Interface chemistry of a minibinder against carboxyvinyl-carboxyphosphonate phosphorylmutase

The target is carboxyvinyl-carboxyphosphonate phosphorylmutase from Enterobacteriaceae.

Target sequence, possibly a single domain: MMNFALLHQQDGPLLIANVWDVSSARTAQAAGYQAMGTSSAAIAATYGYDDGDGITFAELHHLLVRLRACCPLPLTVDMEYGYGESPEQIIDNLLTLAELGVAGANLEDSRVQQGKRMLRILLNLHHY

Starting binder sequence: RLLSILEERFNGRLEREFEEEEELPSGRVRRYRVRVYRDRNVNIYLIYADDDDDRVVVEFEVV

Modelled complex:
């Protein structure tokens, strides 16, 4: 499995696909993407949540386990505000992702501002 | 602050620190600071822009 940090340091563009289930992940792999990232909005829509609602960390974790088991692409995760009410919970969630072999995560302070939550796009998908 | 919380928890030595630049679609160049901490067999990269440290990218590298 190629290390996501090393992919980030390569010359040339890095192709990262947004995914929300195993089917979309396998499609991205077959299409030649080099990595995948979860889209919290797409996942929430797939689970039937209304506008503005989001999945729980337990729901996200279950999906990540399936993605790691079923697709070998490096995976980065949209963690929004960290899915925790305390600093320790947020950090525990991040370490859980590391144990799953997730390559990275995007985090934002609990005060959400549109347009600023997509730092991962600036670093990982600049050609996209 | 999220960045301070993450750095305190890792409580490891800073292994590396450097800057990166990225050209935005608008043509502007944005600078990012990268701090690398070690936790057991994992290098943890904290990546953030100096003018927007409310957003942090975390990357993991298994050593």

Every structure and outcome here reflects how a computational model pictures the interface, and none is a laboratory measurement.

Round 1. Q: What do R55L and V57T, both in the binder's fourth strand, do to the starting design? A: They are predicted to be tolerated, and the start remains the running best. Leucine keeps the arginine's packing against target E108 but loses target R117. Binder V57 only grazes target A105 and N106, whereas threonine, with its hydroxyl, hydrogen-bonds to N106. The pose shifts, and the gain and loss may cancel.

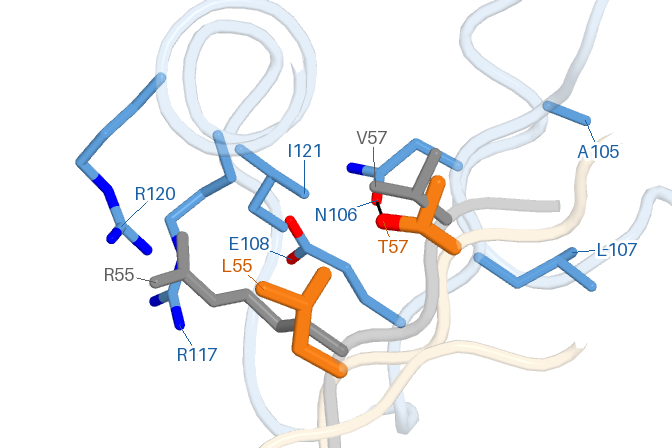
R55L and V57T near target N106, E108 and R117, with old side chains gray, new ones orange and target residues blue. Only one of the repeated predictions is pictured each time, with dashes for its possible hydrogen bonds; the text counts only contacts that most of the models share.

Round 2. Q: How does Y45K, in the binder's third strand, fare? A: The modelled interface is about as good as before, and the replacement is not kept. Although the pose moves, neither tyrosine nor lysine holds a lasting contact with the target, which may be why trading a ring for a charge matters little.

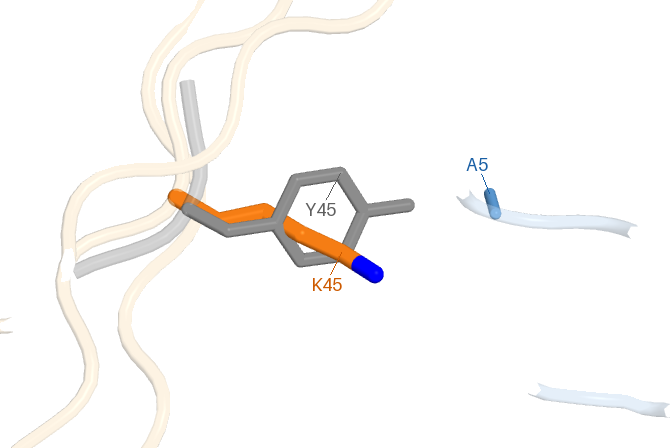
Y45K on the binder, shown with target A5.

Round 3. Q: What follows when R55W puts a large aromatic ring on the binder's fourth strand? A: It is predicted to be tolerated, leaving the running best unchanged. Tryptophan lies against target E108 and R117, as arginine does, and also reaches M118, while binder Y32 picks up target I121. The extra packing brings no evident advantage.

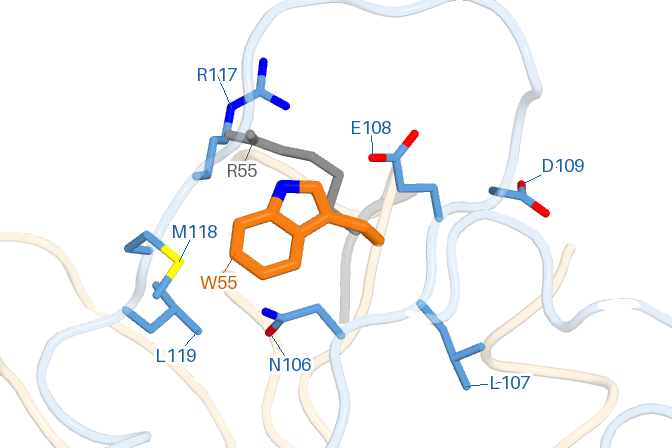
R55W with target E108, R117 and M118.

Round 4. Q: What is the effect of D54S, in the loop before the binder's fourth strand? A: The modelled interface improves, and this becomes the running best. The aspartate makes a backbone hydrogen bond with target D109, but also brings two negative charges together. Neutral serine preserves that bond and the packing in a shifted pose, so relief of repulsion is the likely benefit.

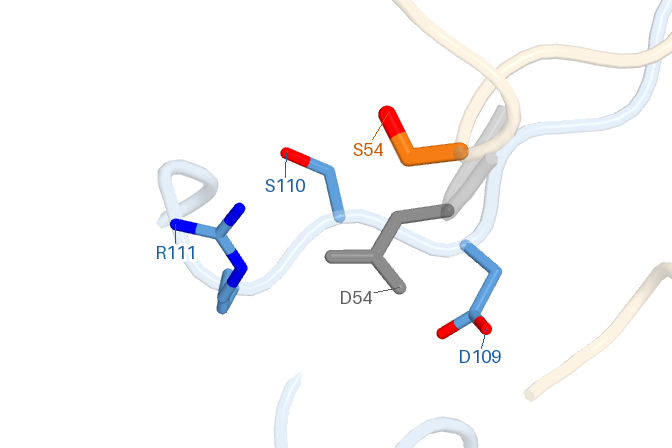
D54S beside target D109, S110 and R111.

Round 5. Q: How does the binder respond to R1W, S54Y, R55H and V58R together? A: The modelled interface deteriorates sharply, and all are discarded. In the running best, binder R1 grazes target D109, binder S54 bonds to that residue's backbone, and binder R55 forms a salt bridge with target E108. Binder V58 pairs with the backbone of target A105 and rests against L94. The variant cannot be placed reliably. A charge beside that hydrophobic leucine is a plausible problem, but no replacement is isolated.

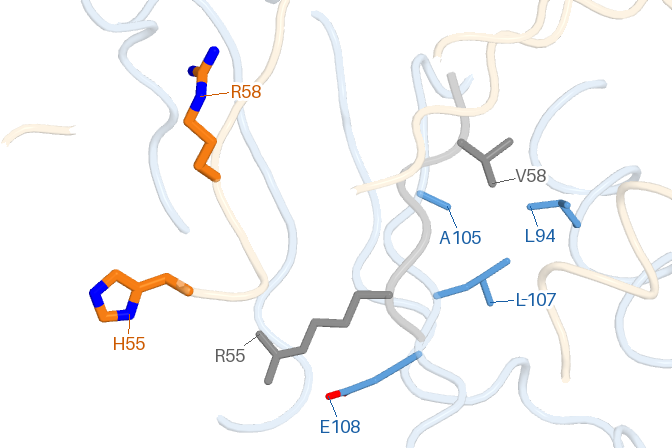
R55H and V58R laid onto the earlier design's pose, with target L94, A105, L107 and E108.

Round 6. Q: What does F18Y do in the binder's first strand? A: The variant is expected to bind about equally well and is not adopted. Phenylalanine has no persistent target partner, and tyrosine merely brushes target H126 as the pose shifts, apparently too lightly to matter.

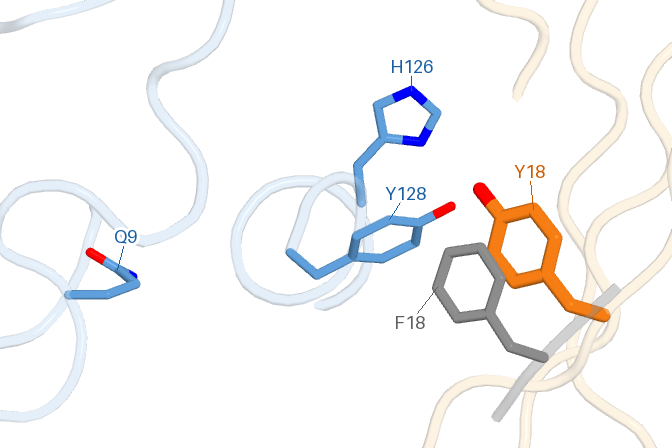
F18Y with target Q9, H126 and Y128.

Round 7. Q: What comes of R55K and F60N in the binder's fourth strand? A: The pair is predicted to be severely damaging and is dropped. Binder R55 pairs with target E108, while binder F60 nestles against target L94, L97, A98 and G104 and bonds to the backbone of A103. The variant has no dependable pose. Lysine conserves the charge, whereas asparagine gives up a broad hydrophobic ring, making F60N the likelier cause, though it is not tested alone.

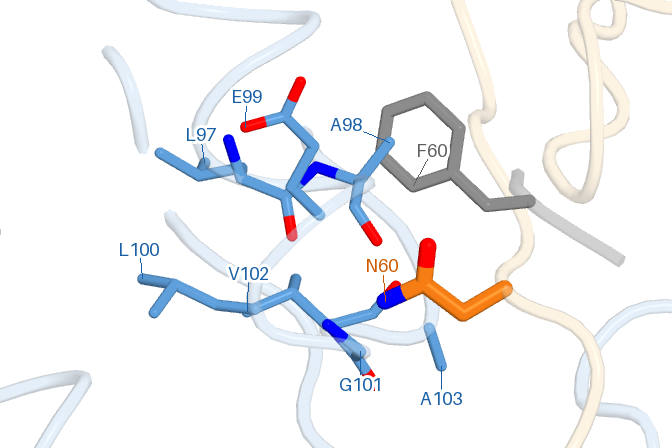
F60N laid onto the earlier design's pose, near target L97, A98, V102 and A103.

Round 8. Q: How do I5Y, in the binder's first helix, and F18N, in its first strand, fare? A: The result is expected to be a weaker binder, so the running best stands. Isoleucine touches target P87 and I91, but tyrosine retains only P87. Binder position 18 has no stable contact either way. The ring may fit the target helix poorly, or asparagine may unsettle the binder's own fold.

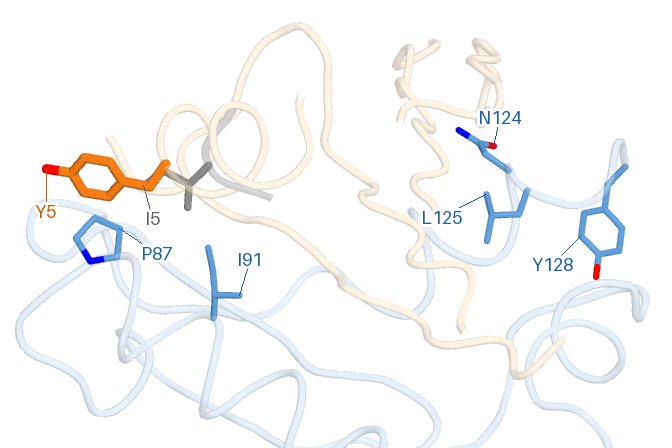
I5Y with target P87 and I91.

Round 9. Q: What happens with R1L at the binder's start, L6P in its first helix and E59R in its fourth strand? A: A much weaker binder is expected, and none is retained. Beforehand, binder R1 and L6 touch the target only lightly, and binder E59 leans on target F4. Afterwards the placement is too uncertain to read. Proline lacks the backbone hydrogen that a helix relies on, so L6P is a reasonable but unproven suspect.

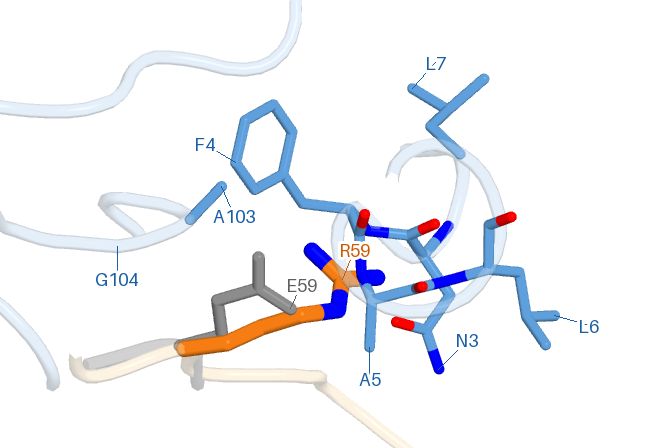
E59R laid onto the earlier design's pose, with target F4, A103 and G104.

Round 10. Q: What is the combined effect of I5A and E8R in the binder's first helix, D39W in its second strand and V56I in its fourth? A: The set is predicted to be advantageous and is carried forward. Binder D39 scarcely reaches target L95, whereas tryptophan covers L95, A98 and E99. Alanine keeps target P87 but releases I91, arginine just reaches target E88, and isoleucine preserves the backbone bond to target L107. As the pose shifts, binder L2 and L6 gain packing on target I90 and I91 respectively, and binder R9 forms a salt bridge with target D92. Target E108 loses its packing with binder L2 and its salt bridge with binder R55. Fuller coverage of the target helix probably helps, though the credit belongs to the whole set.

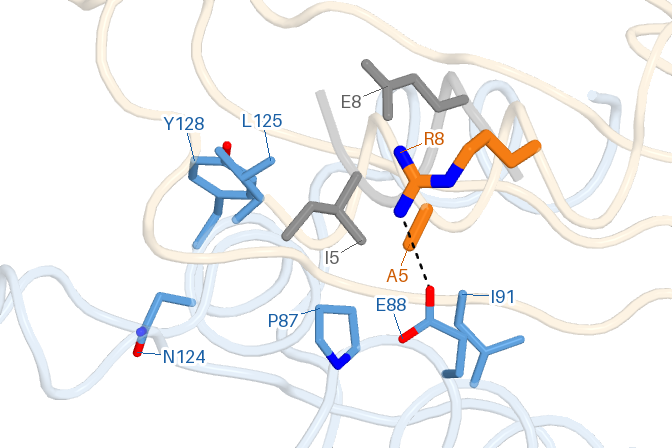
I5A and E8R with target P87, E88 and I91.

Round 11. Q: What does F60Y do in the binder's fourth strand? A: It is expected to give a stronger binder and joins the running best. Both rings contact target A98, V102, A103 and G104, and the backbone bond to A103 persists. Tyrosine adds packing against target L97 and exchanges packing on L94 for a hydrogen bond to its backbone. The hydroxyl seems to find a polar partner while the ring stays seated.

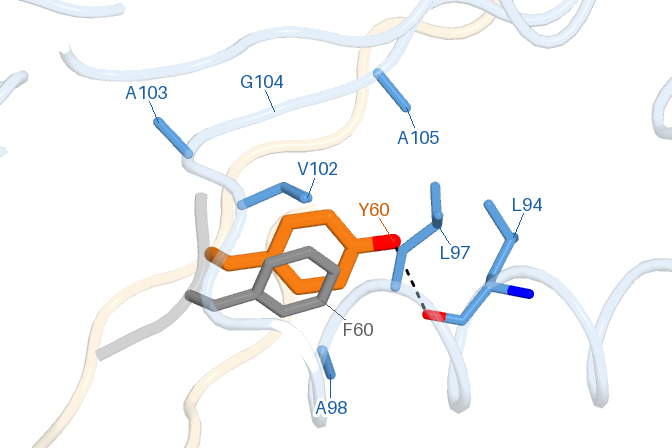
F60Y among target L94, L97, A98, V102, A103 and G104.

Round 12. Q: How does A5L, in the binder's first helix, fare? A: The modelled interface deteriorates greatly, so alanine stays. Leucine still meets target P87, but binder L2 loses target I91 and binder R8 loses the salt bridge it now has with target E88. Extra bulk may disturb how the helices sit together in this pose, although the earlier pose accommodates isoleucine here.

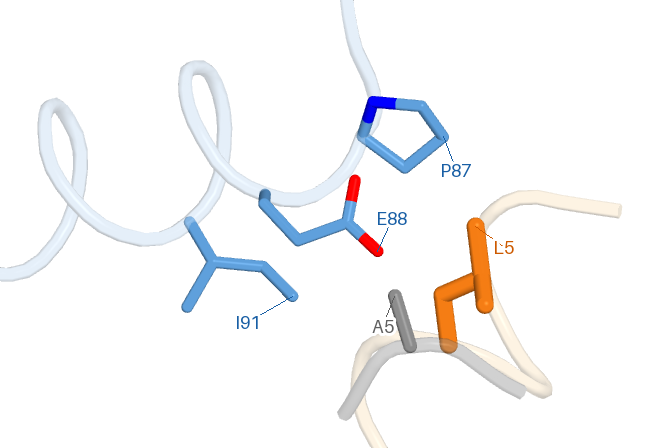
A5L with target P87, E88 and I91.

Round 13. Q: What results from E59I in the binder's fourth strand? A: It is predicted to be tolerated, without displacing the running best. Glutamate only skims target F4, A103 and G104. In a shifted pose, isoleucine settles against target L119 and L122, a sensible hydrophobic match that nevertheless yields no clear gain.

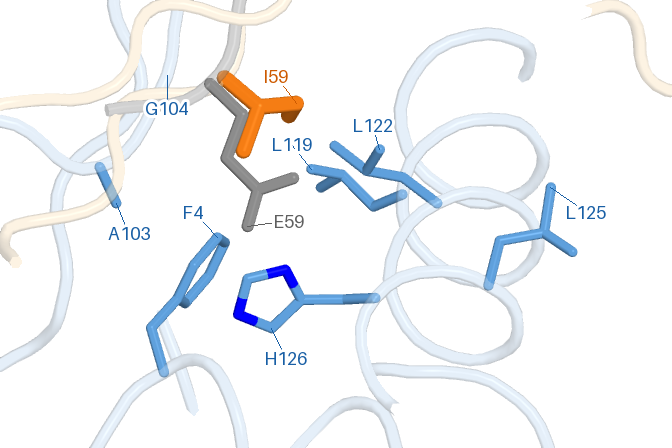
E59I with target F4, L119 and L122.

Round 14. Q: What happens when R1S, at the binder's start, accompanies F18Y and E59I? A: The modelled interface improves, and all three enter the running best. The contacts do not explain why. Serine grazes target P87 as arginine does, binder position 18 holds no steady contact, and binder I59 only skims target A103 and G104. F18Y and E59I are each neutral alone in earlier rounds, but R1S cannot be separated from the combination.

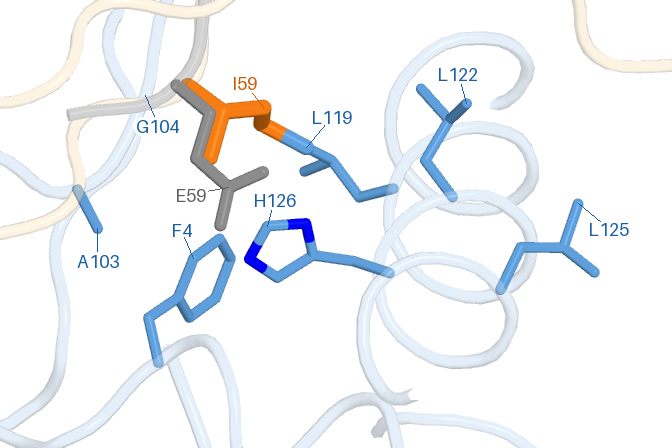
E59I with target F4, A103 and G104.

Round 15. Q: How do R35P and Y45H, in the binder's second and third strands, fare? A: Together they are predicted to be advantageous, and both are kept. Neither position engages the target consistently, before or after. The pose shifts, so an indirect effect through the binder's shape is possible, but no direct contact accounts for the result.

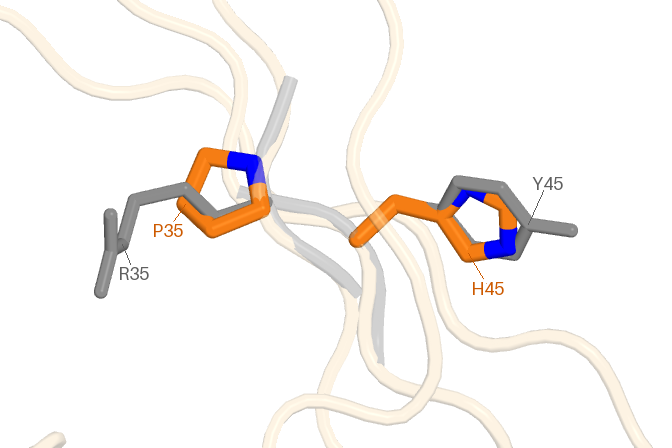
Y45H and R35P, with the old binder laid onto the new pose and no target residue near enough to draw.

Round 16. Q: What does R55K do by itself in the binder's fourth strand? A: The modelled interface holds level, and arginine is retained. Both long, positive side chains lie against target E108, despite a shift in pose. This supports the inference that F60N causes the trouble in round 7, although the surrounding design now differs.

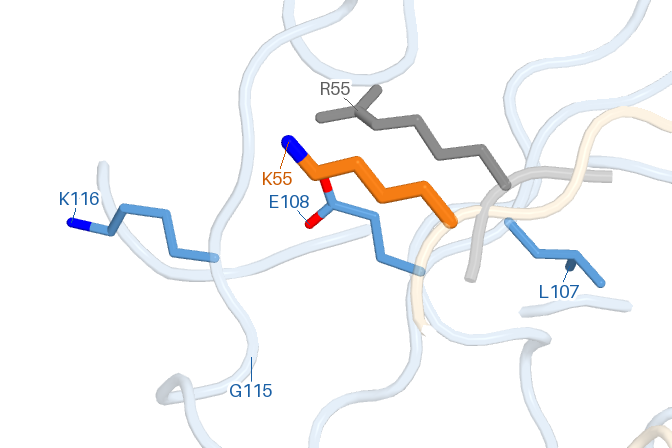
R55K with target L107, E108, G115 and K116.

Round 17. Q: What is the effect of E7A in the binder's first helix? A: Binding is predicted to be much the same, and the running best is unchanged. Neither glutamate nor alanine has a regular target partner, so this charge appears dispensable to the interface.

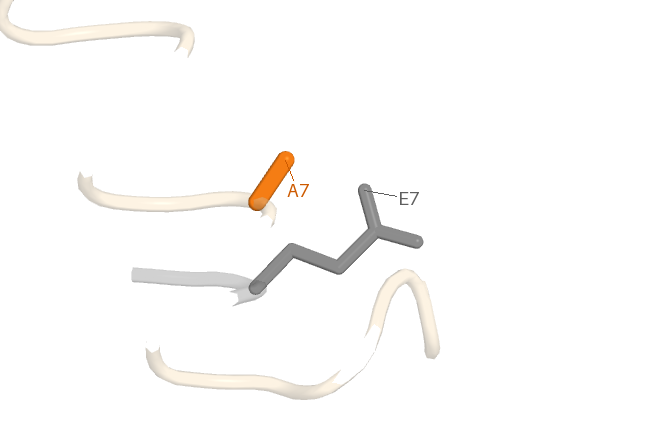
E7A, with no target residue close enough to be drawn.

Round 18. Q: How does G12D, in a binder loop, fare alongside R55K and V57T in the fourth strand? A: The combination is predicted to be damaging and is set aside. Binder position 12 still lacks a stable contact, and lysine keeps target E108. Where valine grazes target A105 and N106, threonine hydrogen-bonds to N106 and Q114 and packs against Q114 and M118 in a shifted pose. These gains do not explain the decline. Since R55K and V57T both appear in tolerated variants, losing the flexible glycine is a possible cause.

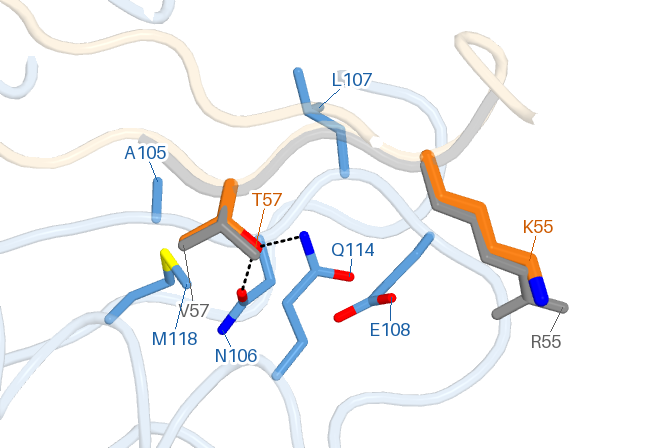
R55K and V57T with target N106, E108, Q114 and M118, the old binder laid onto the new pose.

Round 19. Q: What happens when Y60F returns phenylalanine to the binder's fourth strand? A: The reversal is predicted to be tolerated, and tyrosine stays. The hydrogen bond to target L94 gives way to packing, and contact with L97 goes. Binder V58 gains target L94, while binder L2 gains a backbone hydrogen bond to target D109, perhaps in compensation. Binder L2 also loses target I91, and binder R8 its salt bridge with target E88. Those same losses occur in round 12, so they probably do not explain that large decline by themselves.

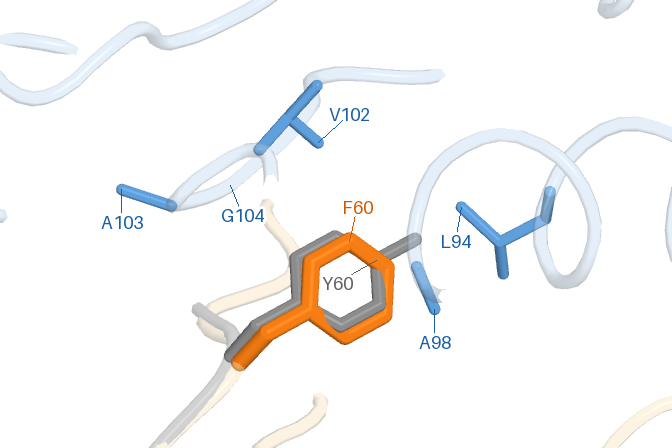
Y60F with target L94, A98, V102, A103 and G104, the old binder laid onto the new pose.

The best design overall comes from round 15 and is expected to be a far stronger binder than the start, with a confidently modelled interface. It carries R1S, I5A, E8R, F18Y, R35P, D39W, Y45H, D54S, V56I, E59I and F60Y.

Final binder sequence: SLLSALERRFNGRLEREYEEEEELPSGRVRRYRVPVYRWRNVNIHLIYADDDDSRIVVIYEVV

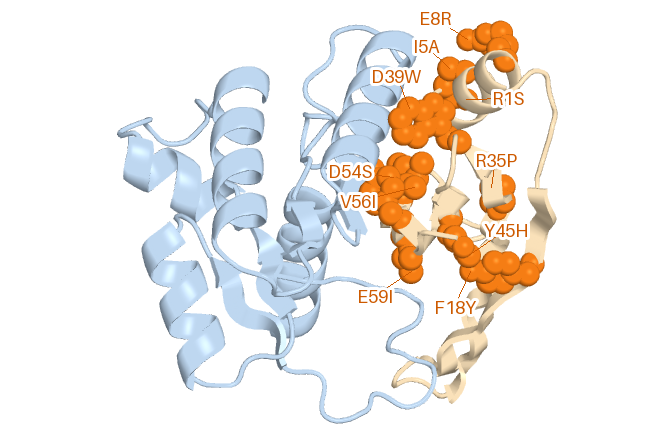
The whole final complex, with the target pale blue, the binder pale orange and side chains that differ from the start as orange spheres.

The predictions favor a binder that pairs with the target's strand while covering the neighboring helix. Binder S54, I56, V58 and Y60 make backbone hydrogen bonds to target D109, L107, A105 and A103 respectively. Along the binder, position 54 does better with a small neutral side chain than with an acid, and position 55 accepts arginine, lysine, tryptophan or leucine. Position 60 favors an aromatic ring for the patch around target L97, A98 and V102, with tyrosine's advantage depending on context.

Against the target helix, the favored pattern is hydrophobic packing bordered by complementary charges. Binder L2 and L6 cover target I91, the small binder A5 meets target P87, and the broad binder W39 spans target L95, A98 and E99. Binder R8, R9 and R40 form salt bridges with target E88, D92 and E99 respectively, though their individual worth is untested.

The predictions argue against enlarging binder position 5 once the helices sit this way. Less certainly, because each comes with other replacements, they disfavor proline at binder position 6, aspartate at 12, arginine at 58 and a small polar residue at 60. Extra contacts toward target M118, L119 and L122 bring no predicted gain by themselves.